# Substitutions in a nanobody against a heavy metal-binding domain-containing protein

The target is a heavy metal-binding domain-containing protein from Pseudomonadota. Its site combines several strands, a loop and a helical surface. All structures and outcomes here are computed, not measured.

Target sequence: MNIITADTLPNNMRIKEIHGIIETTYPIEISKKGFIRGLVERNKNEHQEAYDNFVNSAKELGNGNTIYGVKISTAIGSFSNGTYLYITYYGTIATTEIIE

Starting nanobody (125 residues): QVQLVESGGGSVQAGGSLRLSCAASGYTNDNITFGWFRQAPGKEREGVAALNRRLDITYYADSVKGRFTVSLDNAKNTVYLQMNSLKPEDTALYYCAAVHSFLPEDRVFTRYAYWGQGTQVTVSA

Predicted starting complex, target first:
Amino acid sequence: MNIITADTLPNNMRIKEIHGIIETTYPIEISKKGFIRGLVERNKNEHQEAYDNFVNSAKELGNGNTIYGVKISTAIGSFSNGTYLYITYYGTIATTEIIE
Amino acid sequence: QVQLVESGGGSVQAGGSLRLSCAASGYTNDNITFGWFRQAPGKEREGVAALNRRLDITYYADSVKGRFTVSLDNAKNTVYLQMNSLKPEDTALYYCAAVHSFLPEDRVFTRYAYWGQGTQVTVSA
């Protein structure tokens, strides 16, 4: 799976088919409601987990080999059970090929 | 690969109750959202209820609030839709769906990747 933040492809690649948008939002717990010490020892790899969630979701769909124009957005959300950091990855999923 | 199999549909009189089950397999990521959808004859498919496993939060369409409850049994990997106070307008083919993402409330019934085959619910007057 090729993952590219650029909005355009390298000169040695071309788009065979665009399959649409892929987007995942991964919540990271910042604090739990009801705990004075709301910060629990967290896996320091939670940002990697958010990225892996995005990439693995694209692989499971199986309709493309490339995601390009990748962007990252974050937001804070509160619910009755706690406060969360949302990490959203999104991009265009496509089938690309190398031009030799 | 996520697979979803619905069961528990049937016929019931108005005011009755049914519980739908959705056996889910093939997911290992706790950031999964399950959705219940329905499609009545001649109508577009519509979202009914949703649950995100990681946040343990639920959403309901206005038409079913207070009557329907979505829940997850993690031990059985089964999503439930408890339908109470059923009305004839609840008659539809009900689908279970899933996606590996949190979905915010304004988009909670969009972009689901995995779908079951559906189970019929018929509510007679």

Numbering is sequential along each chain, with no antibody scheme. Substitutions are always in the binder. Each variant is built on and compared with the best design so far, and is carried forward only where stated.

## N31D + F102I

When introduced into this binder, N31D + F102I is predicted to impair binding severely, leaving no reliable pose. Binder Asn31 (CDR1) originally hydrogen-bonds to the target's Asn53 and Thr25 backbone, while Phe102 (CDR3) rests against target Thr25, Pro27, Phe79 and Tyr86. Losing either the amide donor or the ring could be responsible.

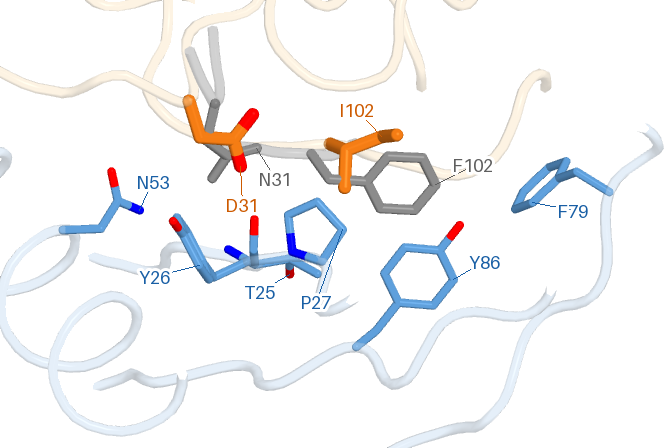
N31D + F102I near target Thr25, Tyr26, Pro27, Asn53, Phe79 and Tyr86, with old side chains gray, new ones orange and target residues blue. Throughout, dashed lines are the polar contacts of just the one model drawn; only those that persist from model to model count as bonds in the text.

## N31S + L55F

With N31S + L55F in place, predicted binding is far weaker, and the binder's placement becomes uncertain. Serine may be too short for Asn31's hydrogen bonds, or phenylalanine too bulky where Leu55 (CDR2) meets target Pro27 and Tyr84.

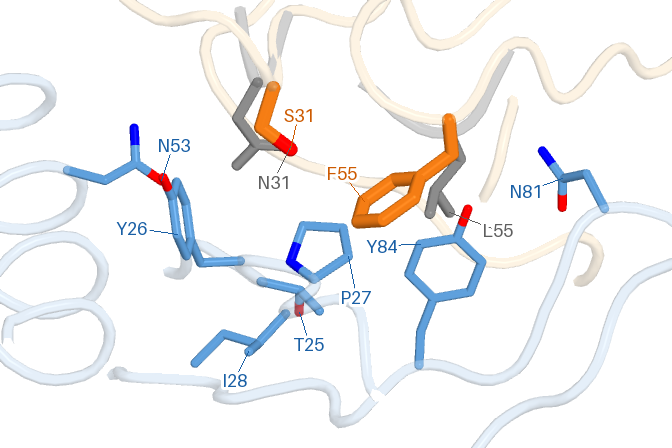
N31S + L55F laid onto the earlier pose, near target Tyr26, Pro27, Asn53 and Tyr84.

## D56G + Y114L

D56G + Y114L registers as probably neutral for affinity. Glycine removes the marginal contact of Asp56 (CDR2) with target Asn81. Leucine at 114 (CDR3) lies against target Glu60 instead of hydrogen-bonding to it, and binder His100 gains a backbone hydrogen bond to target Ser57.

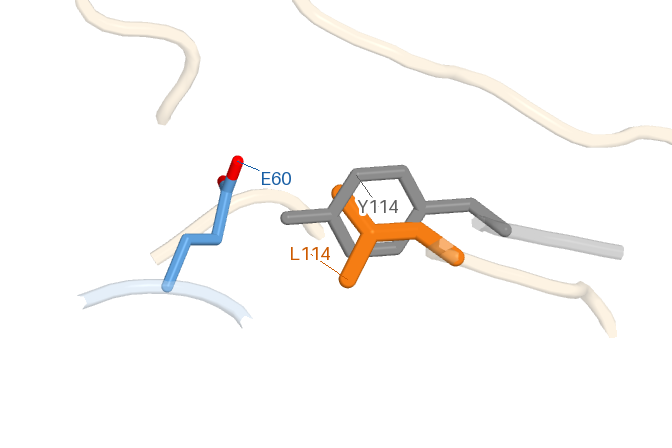
Y114L beside target Glu60.

## R54G + R111Q

Predicted affinity for the R54G + R111Q variant falls sharply, and no dependable complex emerges. Arg54 (CDR2) lies along target Tyr26 and Pro27, hydrogen-bonding to both, and Arg111 (CDR3) bonds to the target's Ile21 backbone. Glycine forfeits the more extensive contacts, but either change could matter.

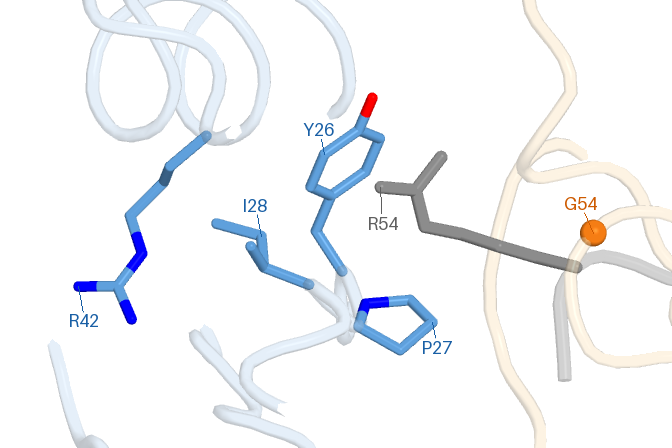
R54G near target Tyr26, Pro27, Ile28 and Arg42.

## I57R + S101D

I57R + S101D is expected to leave affinity intact. Arginine at 57 (CDR2) keeps isoleucine's contact with target Phe79. Aspartate at 101 (CDR3), small and polar like serine, still touches target Thr24 and hydrogen-bonds to the Thr25 backbone.

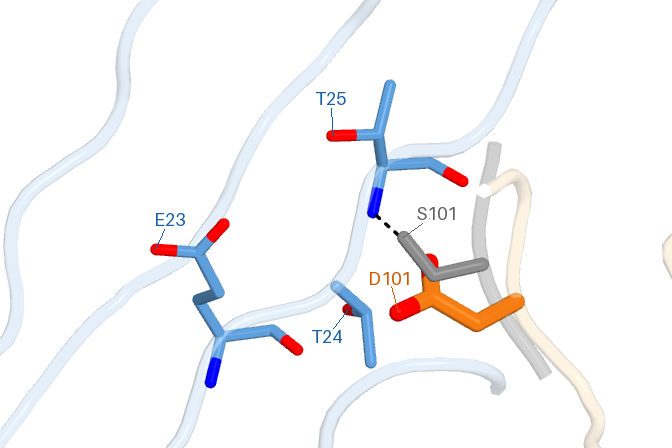
S101D beside target Glu23, Thr24 and Thr25.

## F102Y + R107G

Introducing F102Y + R107G has little predicted effect on binding. Tyrosine loses target Phe79 but keeps the backbone pairing with Thr25 and the contacts with Pro27 and Tyr86, suggesting that a similar ring suffices. Arg107 (CDR3) only grazes target Glu23, so glycine gives up little.

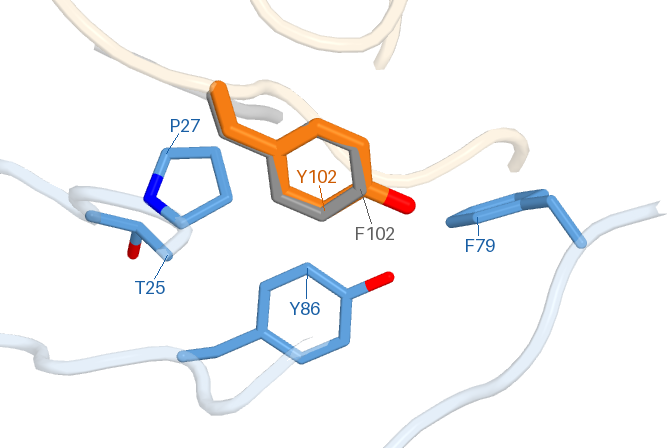
F102Y among target Thr25, Pro27, Phe79 and Tyr86.

## L55T + S101G

With L55T + S101G, modelled binding is much weaker and the pose is unresolved. Threonine offers target Pro27 and Tyr84 less nonpolar surface than leucine, while glycine removes the hydroxyl that reaches the target's Thr25 backbone. Their effects cannot be separated.

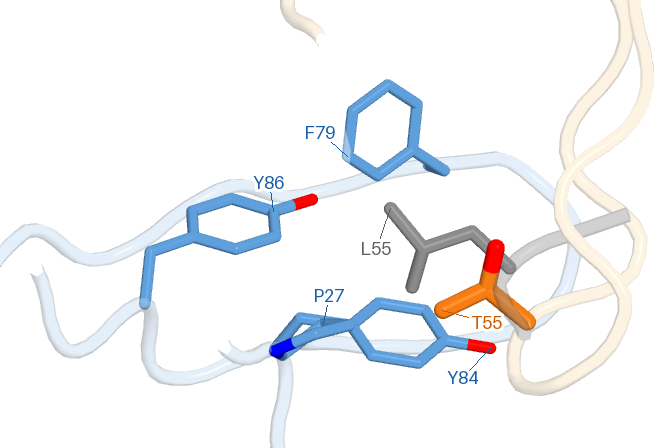
L55T near target Pro27, Phe79, Tyr84 and Tyr86.

## S101A + F102G

The prediction for S101A + F102G is a large affinity loss, without a credible docked structure. Both a hydroxyl and a ring disappear from the CDR3 segment that runs along target Thr24 and Thr25, plausibly loosening its hold on that strand.

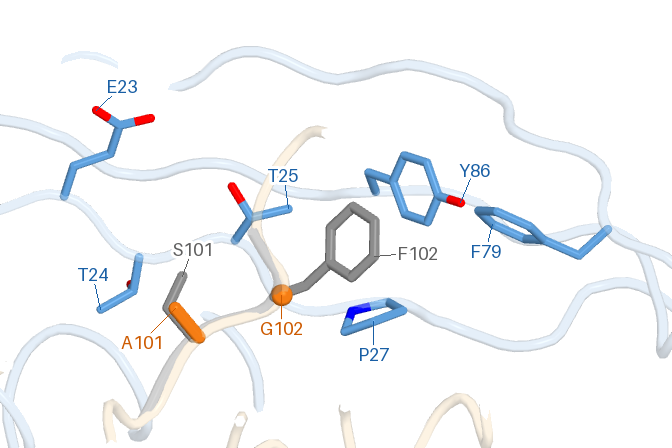
S101A + F102G laid onto the earlier pose, near target Thr24, Thr25, Pro27, Phe79 and Tyr86.

## S101G + R111N

Predicted affinity for S101G + R111N drops steeply, again without a settled pose. Glycine at 101 recurs in a large loss, hinting that serine's hydrogen bond or lower flexibility matters. However, asparagine may also be too short to reach the target's Ile21 backbone as Arg111 does.

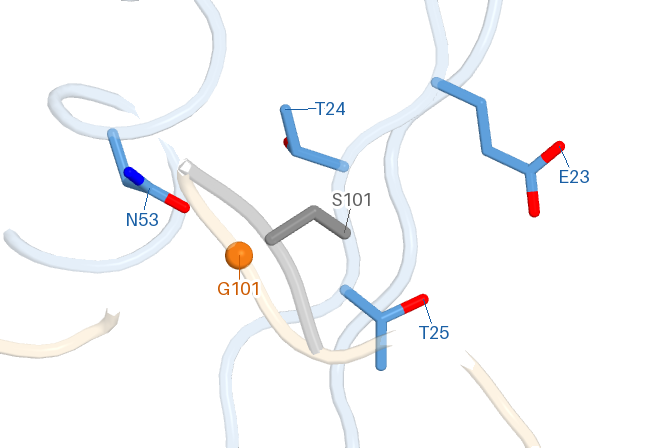
S101G laid onto the earlier pose, near target Glu23, Thr24, Thr25 and Asn53.

## Y114E

Y114E is expected to leave affinity about the same. Glutamate loses tyrosine's hydrogen bond to the like-charged target Glu60 and forms no lasting contact. This single substitution suggests that the bond is dispensable.

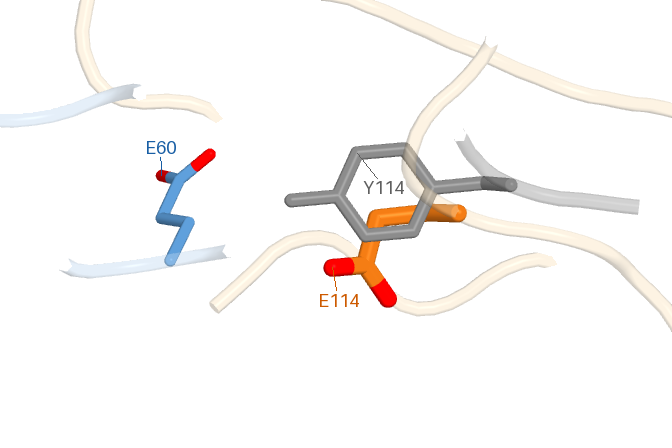
Y114E beside target Glu60.

## L55I + R107F

In this binder, L55I + R107F is predicted to improve binding, and both substitutions are carried forward. Isoleucine preserves leucine's contacts with target Pro27 and Tyr84 and its backbone hydrogen bond to Asn81. Phe107 has no persistent target contact where arginine brushed Glu23. These contacts do not explain the gain.

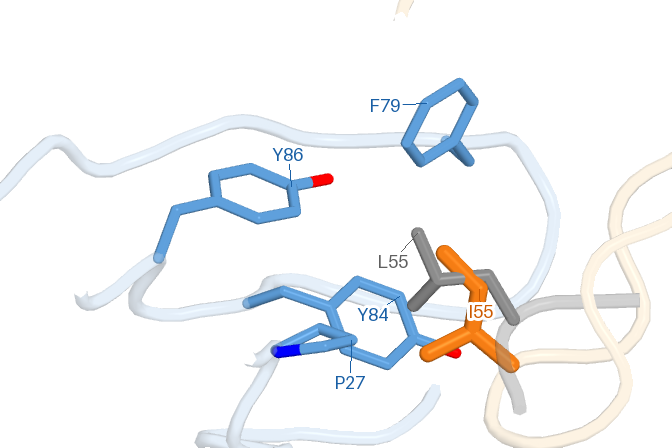
L55I near target Pro27, Phe79, Tyr84 and Tyr86.

## P104F

With P104F in place, predicted binding is stronger than for the best design so far, and the substitution is kept. Pro104 (CDR3) makes no stable contact, whereas phenylalanine reaches target Tyr86. The added ring probably extends the nonpolar interface around binder Phe102.

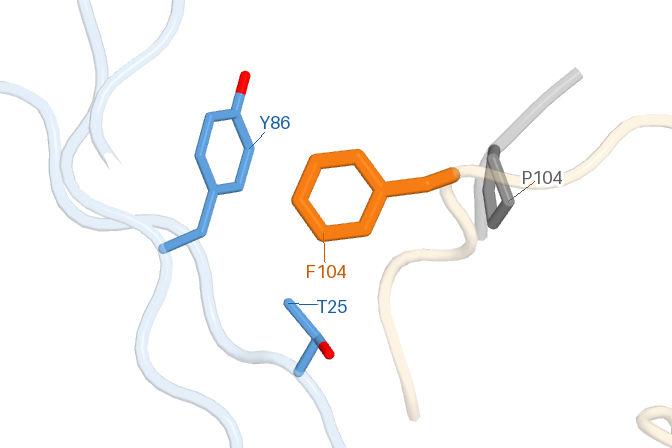
P104F near target Thr25 and Tyr86.

## Y59K + A113L

Y59K + A113L comes out as making little difference to predicted affinity. Lysine at 59 (CDR2) loses tyrosine's contact with target Phe79, while leucine at 113 (CDR3) reaches target Leu61, which alanine does not. Binder Arg111 also gains a salt bridge to target Glu23. Gains and losses may cancel.

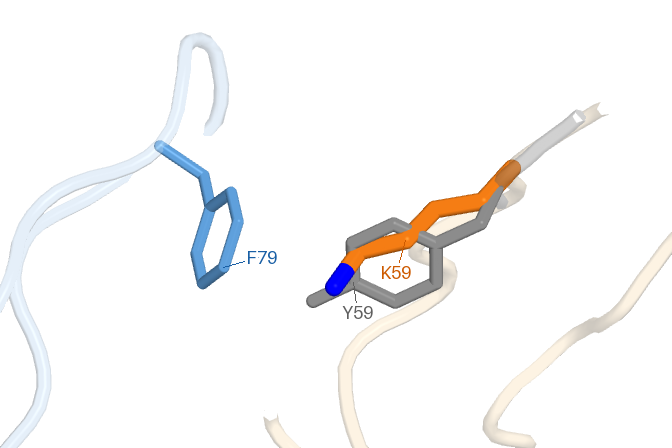
Y59K beside target Phe79.

## D106P + A113N

Predicted affinity for the D106P + A113N variant goes up, and the pair is retained. Asn113 newly contacts target Leu61, although leucine does so too in a neutral variant. Neither residue at 106 engages the target steadily, but proline may stiffen CDR3. Neither substitution can be credited alone.

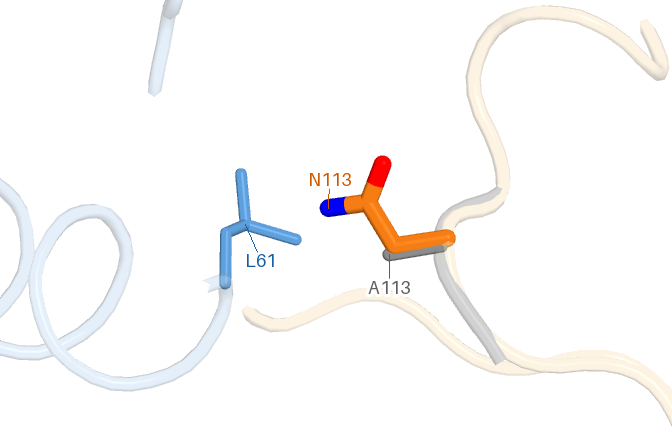
A113N beside target Leu61.

## S101A + Y114L

S101A + Y114L is expected to lower affinity. Alanine still touches target Thr24 but loses the hydrogen bond to the Thr25 backbone, and Leu114 only skims target Glu60. Because earlier variants tolerate changes at 114, the missing serine hydroxyl is the likelier cause.

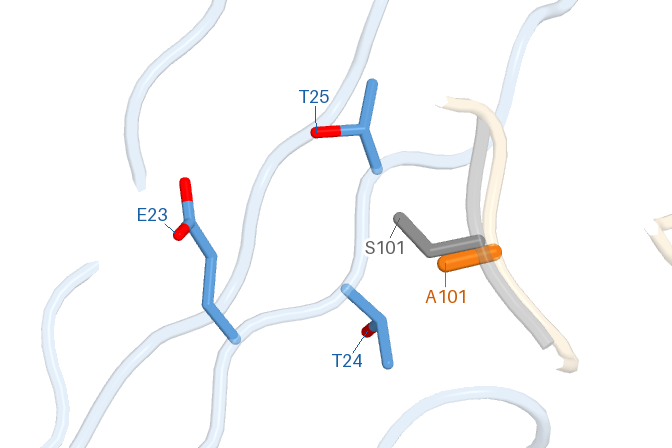
S101A beside target Glu23, Thr24 and Thr25.

## F102L

On its own, F102L is predicted to impair binding greatly. Leucine keeps neither phenylalanine's backbone pairing with target Thr25 nor its contacts with Pro27, Phe79 and Tyr86. The interface shifts, with binder Ser101 taking over the pairing and Asn29 replacing Asn31 at target Asn53. Hydrophobicity without a ring appears insufficient.

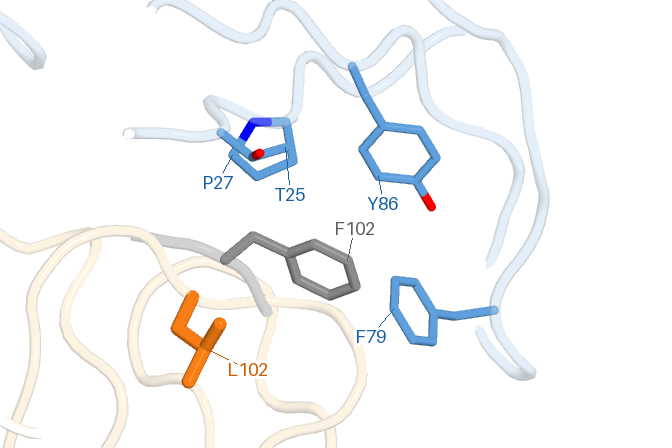
F102L near target Thr25, Pro27, Phe79 and Tyr86.

## S101G + F104M

With S101G + F104M, computed binding is far weaker. Met104 maintains the contact with target Tyr86, but Gly101 loses serine's hydrogen bond and scarcely meets target Thr24 and Thr25. Binder Ile55 also loses its contacts with target Phe79 and Asn81. Glycine is the likelier cause, given the other variants containing it.

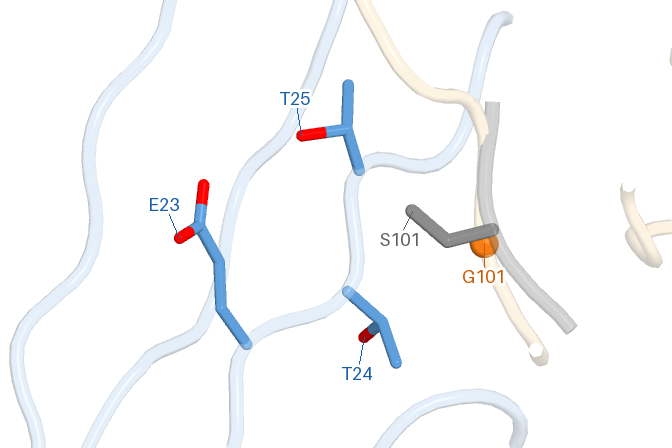
S101G beside target Glu23, Thr24 and Thr25.

## The final design

The best design overall carries L55I + P104F + D106P + R107F + A113N. Its interface is confidently modelled, and its predicted binding is far stronger than that of the starting nanobody.

Final sequence: QVQLVESGGGSVQAGGSLRLSCAASGYTNDNITFGWFRQAPGKEREGVAALNRRIDITYYADSVKGRFTVSLDNAKNTVYLQMNSLKPEDTALYYCAAVHSFLFEPFVFTRYNYWGQGTQVTVSA

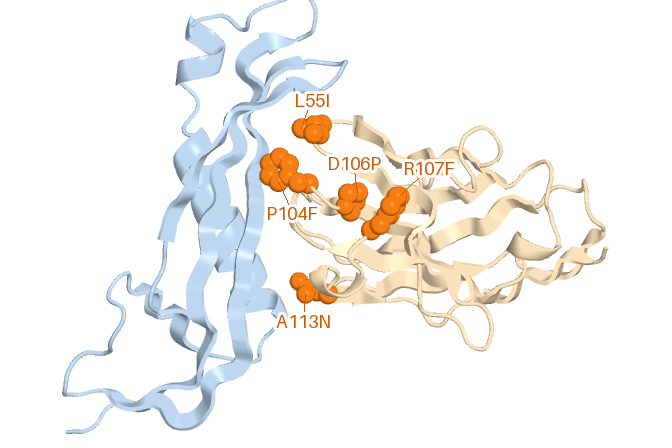
The final complex, with the target pale blue, the binder pale orange and side chains that differ from the start as orange spheres.

## What the target wants from a binder

The predictions favor a binder that hydrogen-bonds to the target's Thr25 backbone and covers the patch formed by Pro27, Phe79, Tyr84 and Tyr86. In CDR3, this means a small polar residue at 101 (serine or aspartate), an aromatic ring at 102, and phenylalanine at 104 against target Tyr86. In CDR2, they favor isoleucine or leucine at 55.

Binder Asn31, Arg54 and Arg111 are best retained, although they are altered only in pairs. Pro106, Phe107 and Asn113 accompany predicted gains without individual proof, while positions 56, 57, 59 and 114 appear tolerant. The predictions most clearly disfavor glycine or alanine at 101 and nonaromatic residues at 102, and less certainly phenylalanine or threonine at 55.